# Fitting an antibody Fv to a bacterial DUF1801 protein

A surface that mixes exposed hydrophobic side chains with lysines and arginines poses a double problem: a binder has to cover the nonpolar groups without burying charges that have no partner. The site studied here, on a bacterial DUF1801 domain-containing protein, is such a surface. All structures and outcomes below are computed predictions, and no binding was measured.

Target sequence: MATPKKAAPSKTATKPKKAPASKQDAGAFLAALDHPLKADIETVRKLILAASPEIAEGVKWNSLSFRHTDWFATVNLRSTTTIQLVMHTGAKVKDNPDFTIPDDTGLLVWLAKDRALATLGTGKTLKANTKAFTAIVKAWIKYV

Starting Fv: VH: QITLKESGPTLVKPTQTLTLTCTFSGFSLSTPLVGVSWIRQPPGKALEWLASIDWDDGNSYNPSLKSRLTVTKDTSKNQVVLTMTNMDPVDTATYYCARDDFGLFDYWGQGTLVTVSS VL: DIQMTQSPSSLSTSVGDRVTITCRASQDISDDLAWYQQKPGKAPKLLIYDADRLESGVASRFSGSGSGTDFTFTISSLQPEDVATYFCQQYYGLVFTFGQGTKLEIK

This is the structural model for those sequences.
């Protein structure tokens, strides 16, 4: 399921309004999370946040999600054997003809014009994908 | 162009099982984070969410009706099927399917009125 | 379940008037709130999402505001085609719930 978000013009991001402590706080969400890949999810959280100081975290789509000017990445928590992220530009699929993401290693599987899956693996495989994934995040947020 | 359309019987008898099919175009349930939901509206009353199914085979159900509901999909046919058992006159409503963005329903079918009476 | 309460339940006003409808959630729902318009015999139409974002193709006279538990929907200048029932809906929780609706009529 997805929450609709509209792509915003490029400008300095403002952090989203803090969600209530019960559900929308990413830290509280992660603390309560019972998931076999929790440690790797925390690793990916740090990677994404480190890609830019303008990136904020929160809970959207009933999962850990990341926002620049709009939401752009969401952890697929139904994936219990590999870390998978939905890369997107908010809830609704958008047709932006200038939307171009370099992906030299082929990490993204595109399922819509502005929506792709990044399957990062676990453990060693996740570590091996760190540099390529960080580059994708940095490129992606130029459009979000 | 995104469209959805509900099909199925318009008259059922009490205790019968209702089966409705949503056929849609302009989007696919293979698109991540996209789902389809069923929502009903008794005449003159509020909308009530029934069930959802998403791209990753996630099914969810309104807990008050969960024992009576099943939702399935056929992604290759762009179809979602709702089954509701043990129909009662209070279940008389217009039944809608809608594209579902985690509870945000941005495109709706025209709806189909299902009357439950003997 | 998160209960959504709208006020007023009905409203009769004149073309050109400002219309205000409120919606209260039984718990904090952040900005996970939508407003729908439903004309008689028709499906609901999404107007506003995330409390204050206008859906594409929706007239700019429609707007929304609020966060947490108290939300407001406004029509800045009522038009004849705006006669409808308006619903709020939360999508913060796992069970999606709607307000009971506000029937808007022209005097």
């Amino acid at each position: 399921m997805a929450t609709p978000k509209k792509a915003a013009p490029s400008k300095t991001a403002t952090k989203p309004k803090k969600a209530p402590a019960s559900k929308q706080d990413a830290g509280a969400f992660l603390a309560a999370l019972d998931h076999p890949l929790k440690a790797d999810i925390e690793t990916v959280r740090k990677l994404i946040l480190a890609a830019s100081p303008e990136i904020a975290e929160g809970v959207k789509w009933n999962s850990l999600s990341f926002r620049h000017t709009d939401w752009f990445a969401t952890v697929n928590l139904r994936s219990t054997t590999t870390i998978q992220l939905v890369m997107h530009t908010g809830a609704k699929v958008k047709d932006n003809p200038d939307f171009t993401i370099p992906d030299d290693t082929g990490l993204l599987v595109w399922l819509a014009k502005d929506r792709a899956l990044a399957t990062l693996g676990t453990g060693k495989t996740l570590k091996a994908n760190t540099k390529a994934f960080t580059a994708i995040v940095k490129a992606w947020i130029k459009y979000v | 162009q995104i469209t959805l359309k509900e099909s199925g019987p318009t008259l059922v008898k009490p205790t019968q099982t209702l089966t409705l099919t949503c056929t849609f175009s302009g989007f696919s349930l293979s698109t991540p984070l996209v789902g389809v939901s069923w929502i009903r509206q008794p005449p003159g009353k509020a909308l009530e969410w029934l069930a959802s199914i998403d791209w990753d085979d996630g099914n969810s159900y309104n807990p008050s009706l969960k024992s009576r509901l099943t939702v399935t999909k056929d992604t290759s046919k762009n179809q979602v099927v709702l089954t509701m058992t043990n129909m009662d006159p209070v279940d008389t409503a217009t039944y809608y399917c809608a594209r579902d963005d985690f509870g945000l329903f941005d495109y709706w079918g025209q709806g189909t009125l299902v009357t439950v009476s003997s | 379940d998160i209960q959504m309460t709208q006020s007023p339940s009905s409203l009769s006003t004149s073309v050109g008037d400002r219309v205000t409808i409120t919606c209260r959630a039984s718990q904090d729902i952040s900005d996970d709130l939508a407003w729908y318009q439903q004309k008689p015999g028709k499906a609901p139409k999404l107007l506003i999402y995330d409390a204050d974002r206008l859906e594409s193709g929706v007239a700019s006279r429609f707007s929304g505001s609020g966060s947490g538990t108290d939300f407001t929907f406004t029509i800045s200048s009522l038009q004849p085609e705006d006669v409808a029932t308006y619903f709020c809906q939360q999508y913060y929780g796992l069970v999606f719930t709607f307000g009971q609706g506000t029937k808007l009529e022209i005097k």

Binder residues are marked HC (heavy chain) or LC (light chain), and unmarked residues belong to the target. Numbering runs sequentially along each chain and follows no antibody scheme.

In the starting model, the HC loops cover W61, V86, L111 and L117, while acidic LC residues pair with K60 and K92. Each round makes replacements in the best design so far, called the reference, and is judged against it.

## Round 1: HC L33R

HC L33, in CDR-H1, rests against W61, V86 and H88. With arginine here, predicted binding is greatly reduced, and the starting design remains the reference. The variant cannot be placed reliably on the target. A positive charge is probably unwelcome on a nonpolar patch close to K92 and R115.

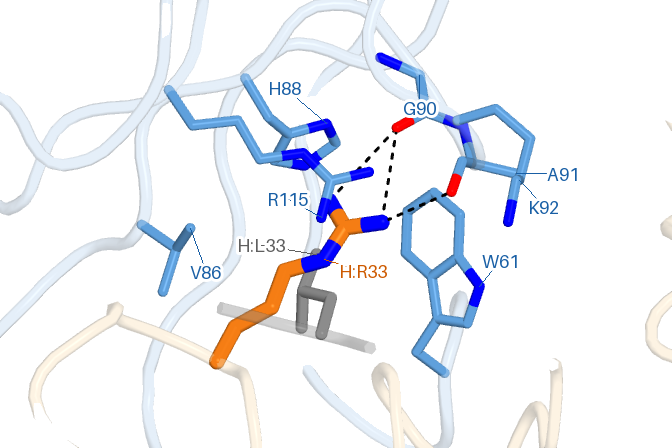
HC L33R near W61, V86, H88 and R115, with the old side chain in gray, the new one in orange and target residues in blue. Each close-up shows one of several predicted models, with close polar atoms joined by dashes; the text goes by what most predictions agree on, which may be fewer bonds.

## Round 2: HC D101R and HC D106M

In CDR-H3, HC D101 hydrogen-bonds to W61 and touches A91, while HC D106 only grazes K92. Replacing both is predicted to be very harmful, so the aspartates stay. No dependable complex emerges. Making the loop more positive may repel this basic surface, though neither replacement can be blamed alone.

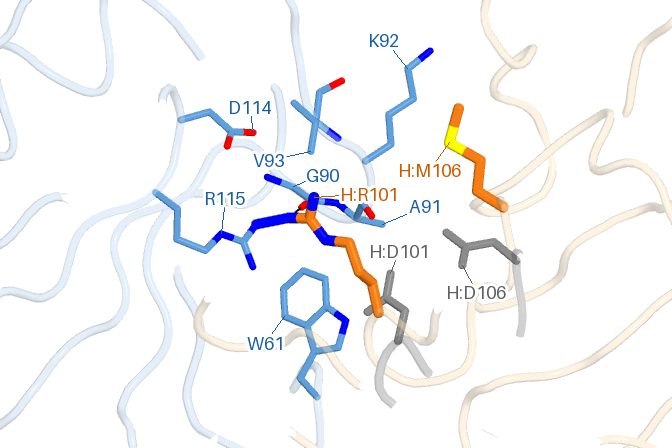
HC D101R and HC D106M, shown with W61, A91, K92 and R115.

## Round 3: HC D101S and LC L94Y

Serine replaces HC D101, the partner of W61 and A91, and tyrosine replaces LC L94, which touches N62 from CDR-L3. Predicted binding is essentially unchanged, and neither is kept.

The binder shifts. The serine only brushes its old partners, the tyrosine lies against P4 and K5 and hydrogen-bonds to the K5 backbone, and K92 pairs with HC D106 but also nears the positive HC R99. Gains and losses may cancel.

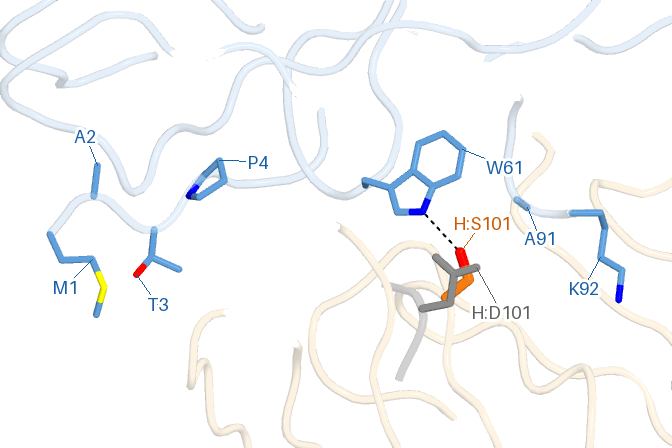
HC D101S, shown with P4, W61, A91 and K92.

## Round 4: HC G103K

HC G103, in CDR-H3, has no lasting contact with the target. The lysine variant comes out far ahead in the prediction and becomes the reference.

HC K103 lies against W61, and the binder repositions. HC F102 gains a backbone hydrogen bond to W61 and packing with H88 and G90. Meanwhile, HC L33 and HC D101 give up their interactions with W61, and HC P32 stops packing against R115. Lysine's long aliphatic stem suits an indole ring, and the benefit plausibly combines that contact with better seating of HC F102.

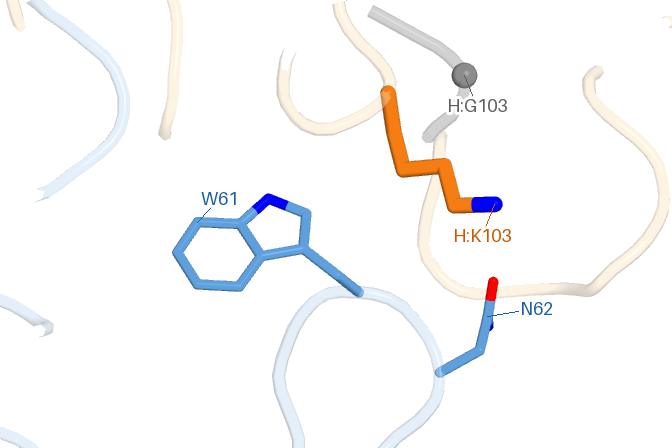
HC G103K beside W61 and N62, with the old binder laid onto the new pose.

## Round 5: HC D101I and LC D31W

HC D101 now forms a salt bridge with R115, as does LC D31, in CDR-L1, with K60. With both made hydrophobic, the design is expected to be a much weaker binder and is dropped. Its placement is uncertain. Lost charge pairing is a likely cause, although added bulk could also matter.

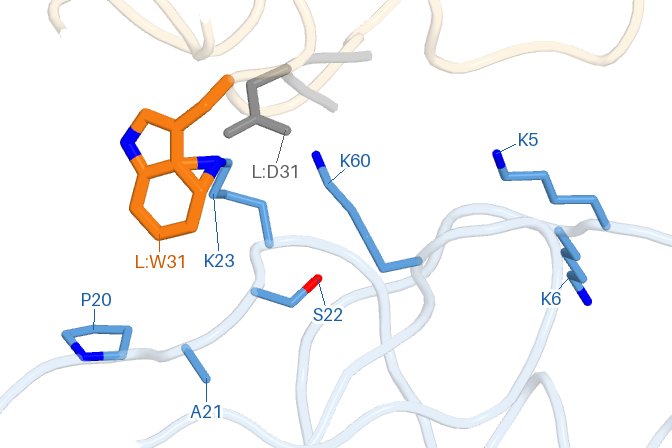
LC D31W, shown with S22, K23 and K60.

## Round 6: HC L33E and HC D56S

HC L33 touches V86, while HC D56, in CDR-H2, hydrogen-bonds to N76 and pairs with R78. Together the replacements are predicted to be helpful, and both enter the reference.

The glutamate only skims T74, V86 and R115, and the serine hydrogen-bonds to R78. Elsewhere, LC D28 gains packing and a hydrogen bond to the K23 backbone, LC Y49 leaves A91, and LC R53 nears R67. These contacts do not clearly explain the gain, though the basic surroundings may explain why HC position 33 accepts glutamate more readily than arginine.

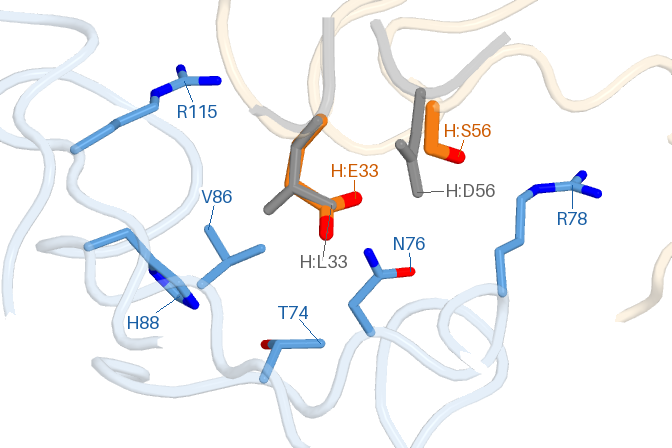
HC L33E and HC D56S among T74, N76, R78, V86 and R115.

## Round 7: HC T31I

HC T31, in CDR-H1, leans on R115. Isoleucine is predicted to be harmless but offers no advantage, so threonine stays. The new side chain touches R115 too, which suggests that either β-branched residue serves and the hydroxyl is dispensable.

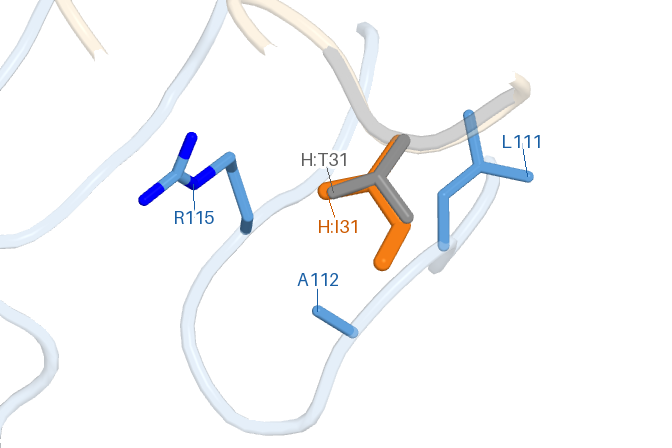
HC T31I beside L111, A112 and R115.

## Round 8: LC S30N

LC S30, in CDR-L1, makes glancing contact with S22. The asparagine variant ranks about level with the reference and is not adopted. It hydrogen-bonds to S22, but the bond between LC D28 and the K23 backbone disappears, perhaps an even exchange.

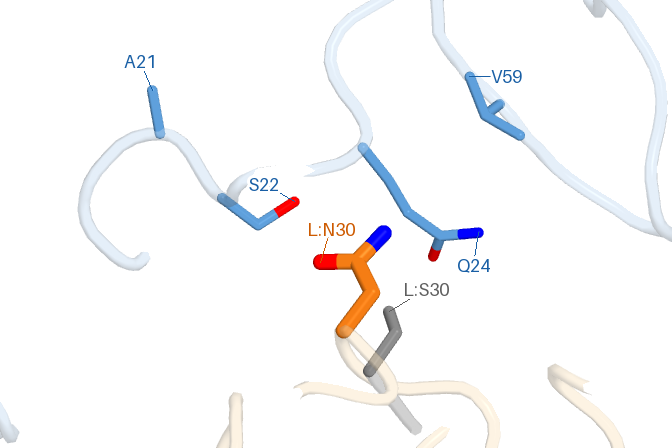
LC S30N near A21, S22 and Q24.

## Round 9: HC T31P and LC R53I

HC T31 contacts R115. LC R53, in CDR-L2, forms a salt bridge with D70 while lying near the like charges of R67 and K94. The double replacement ranks far lower and is discarded.

In a shifted complex, the proline scarcely reaches L111 and L117, the isoleucine finds no stable partner, and HC W55 leaves N76. Losing the D70 pairing, constraining CDR-H1 with proline, or both could be responsible.

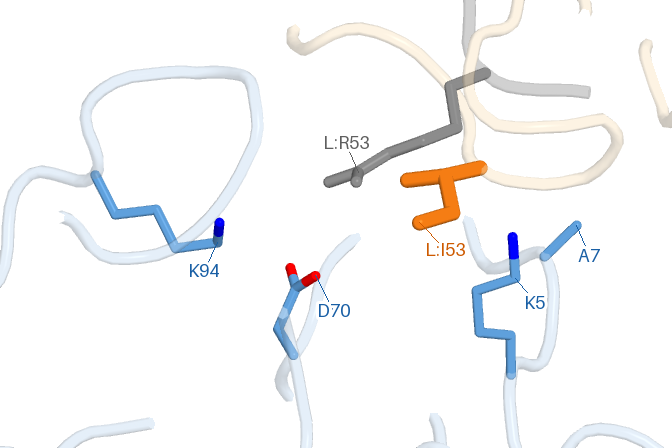
LC R53I, shown with D70 and K94.

## Round 10: LC D31Q

LC D31 pairs with K18 and K60. Glutamine leaves predicted binding about the same, and the reference stands. The amide makes only slight contact with K60, so these salt bridges appear expendable, perhaps because nearby LC D32 can still serve that lysine.

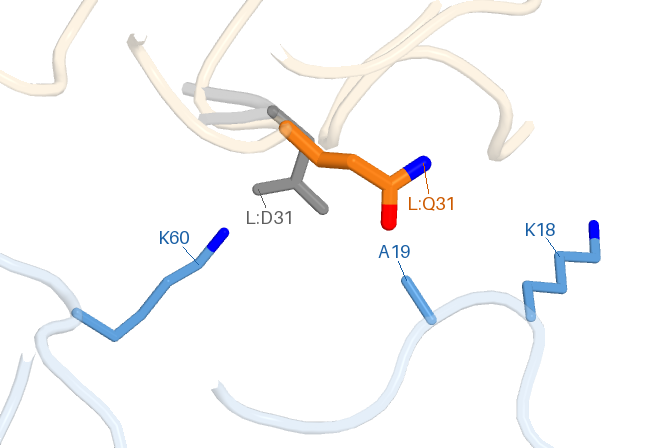
LC D31Q near K18, A19 and K60.

## Round 11: LC D28W

LC D28, in CDR-L1, touches K23 and hydrogen-bonds to its backbone. Tryptophan comes out neither ahead nor behind in the prediction and is not retained. The binder shifts, with the ring lying against S22 and K23. Added packing may make up for the missing hydrogen bond.

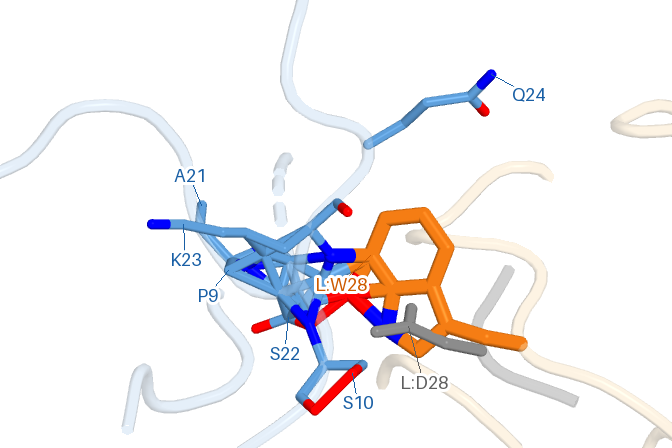
LC D28W beside S22, K23 and Q24.

## Round 12: HC F102L and HC K103M

HC F102 nestles among W61, H88, G90, A91 and R115, and HC K103 also contacts W61. Predicted binding is sharply reduced by the two replacements, and neither is carried forward. There is no trustworthy structure to inspect. Hydrophobicity alone seems insufficient around W61, but the costs of losing the ring and the lysine cannot be separated.

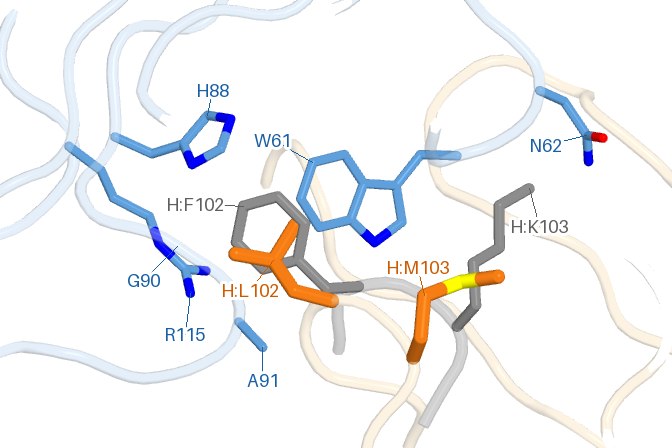
HC F102L and HC K103M among W61, N62, H88 and R115.

## Round 13: HC S56F

HC S56 hydrogen-bonds to R78. With phenylalanine, the design is expected to bind about as well, so serine remains. The ring spreads over N76, R78 and S79, suggesting that there is room here and that packing can substitute for a polar contact.

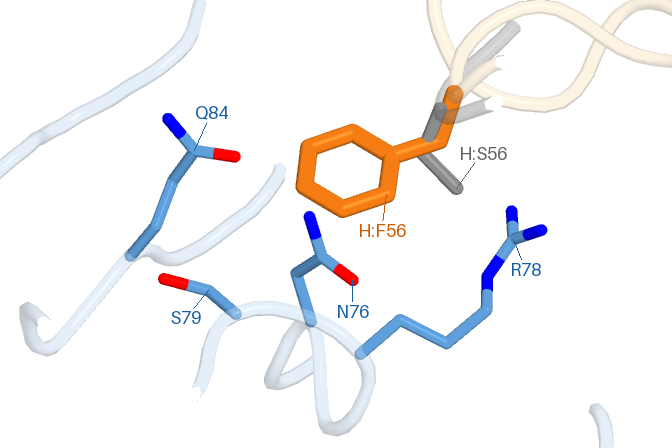
HC S56F beside N76, R78 and S79.

## Round 14: HC P32L and HC S56E

HC P32, in CDR-H1, sits against V86, L111, R115 and L117, and HC S56 bonds to R78. This pair of replacements comes out far behind in the prediction and is set aside.

The glutamate pairs with R78 and hydrogen-bonds to N76. The leucine trades L117 for A116 and gains a backbone hydrogen bond with L111, while HC W55 moves from N76 and V86 to L111. Since the original aspartate made contacts like the glutamate's, disturbed packing around the leucine is the likelier cause, though it is not tested alone.

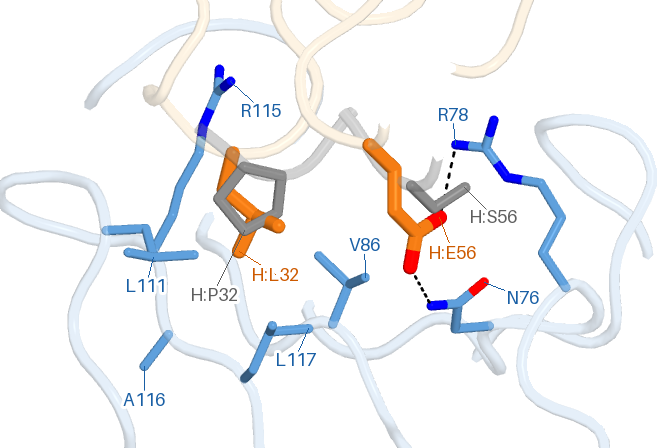
HC P32L and HC S56E, shown with N76, R78, V86, L111 and L117.

## Round 15: HC E33M and HC N59E

HC E33 lightly touches T74, V86 and R115, and HC N59, in CDR-H2, just reaches R78. Predicted binding is improved, and this variant becomes the reference.

The methionine settles against W61 and V86, while HC E59 has no persistent contact. R78 loses its salt bridge to HC D54 and gains a backbone hydrogen bond with HC S56. Renewed nonpolar packing may help, as may longer-range attraction between HC E59 and the basic target, so the credit belongs to the pair.

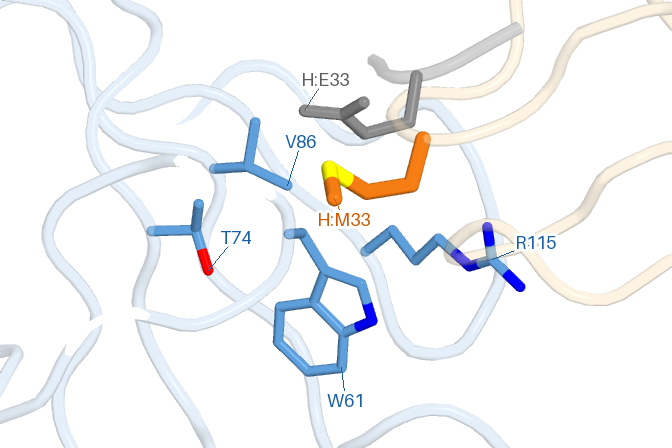
HC E33M among W61, T74, V86 and R115.

## Round 16: HC F102Q

Glutamine replaces the HC F102 ring that contacts W61, H88, G90, A91 and R115. This is predicted to be very harmful, and phenylalanine stays.

The binder shifts. Glutamine keeps the W61 and A91 contacts and hydrogen-bonds to the G90 backbone, but no longer packs against H88, G90 or R115. A small polar group apparently cannot stand in for a broad aromatic face.

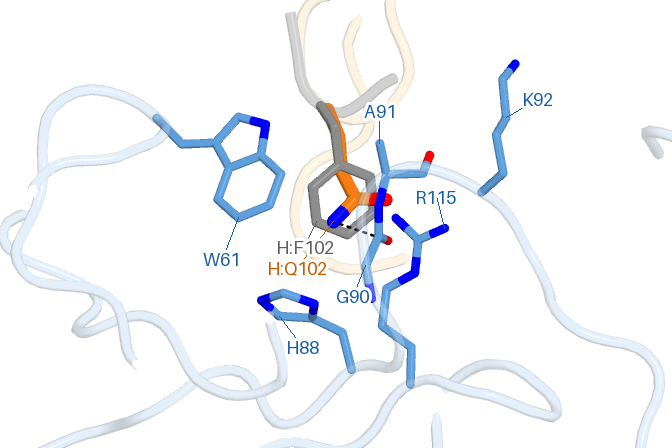
HC F102Q among W61, H88, G90, A91 and R115.

## Round 17: HC F102R and LC D28S

HC F102 has the same neighbors as before, while LC D28 no longer holds a steady contact. The variant is expected to be a weaker binder, and the reference is retained.

The arginine keeps W61 and A91, touches K92, hydrogen-bonds to the G90 and A91 backbones and pairs with D114. However, it loses H88 and brings positive charge close to R115. The serine finds no partner, so the loss probably arises at HC position 102.

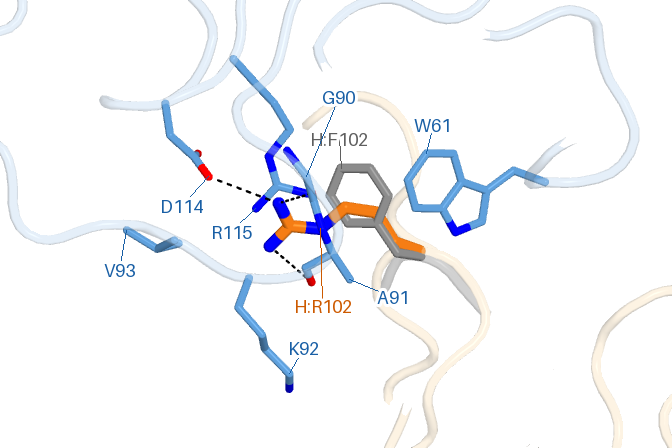
HC F102R, shown with W61, K92, D114 and R115.

## The resulting design

The best design is the reference from round 15, which ranks far higher than the start and has a confidently predicted interface. It carries HC L33M, HC D56S, HC N59E and HC G103K, with the LC unchanged.

Final Fv: VH: QITLKESGPTLVKPTQTLTLTCTFSGFSLSTPMVGVSWIRQPPGKALEWLASIDWSDGESYNPSLKSRLTVTKDTSKNQVVLTMTNMDPVDTATYYCARDDFKLFDYWGQGTLVTVSS VL: DIQMTQSPSSLSTSVGDRVTITCRASQDISDDLAWYQQKPGKAPKLLIYDADRLESGVASRFSGSGSGTDFTFTISSLQPEDVATYFCQQYYGLVFTFGQGTKLEIK

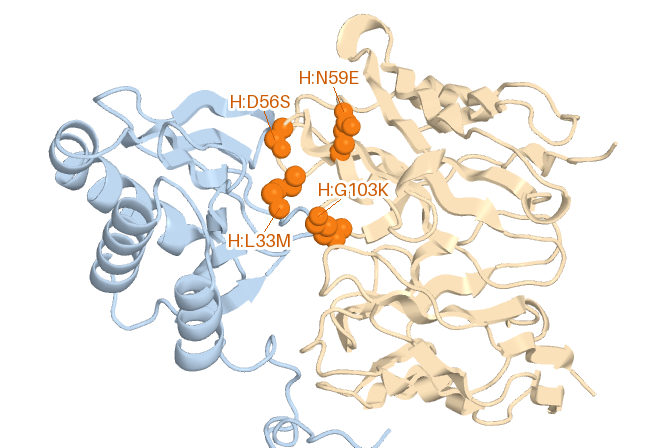
The final complex, with the target in pale blue, the binder in pale orange and side chains that differ from the start as orange spheres.

## What this target wants from a binder

The predictions favor an interface built around W61 and the nearby nonpolar strand residues. In CDR-H3, they favor phenylalanine at HC position 102 and lysine at HC position 103, the only replacement that helps when tested alone. In CDR-H1, HC P32 covers V86, L111 and L117, and a flexible nonpolar methionine at HC position 33 spans W61 and V86. HC W55 extends the packing to N76.

Around this core, the favored design pairs charges: HC D101 with R115, HC D106 and LC E55 with K92, LC D31, LC D32 and LC D50 with K60, LC D52 with K15, and LC R53 with D70. Not every pairing is needed, as LC D31Q suggests. There is also latitude at HC position 56 and LC positions 28 and 30, where new contacts bring no predicted gain.

The predictions argue against arginine at HC position 33 and against giving up the HC F102 ring. On the less specific evidence of paired replacements, they also discourage adding or removing proline at HC positions 31 and 32, dropping LC R53, and exchanging several interface acids for hydrophobic or basic residues.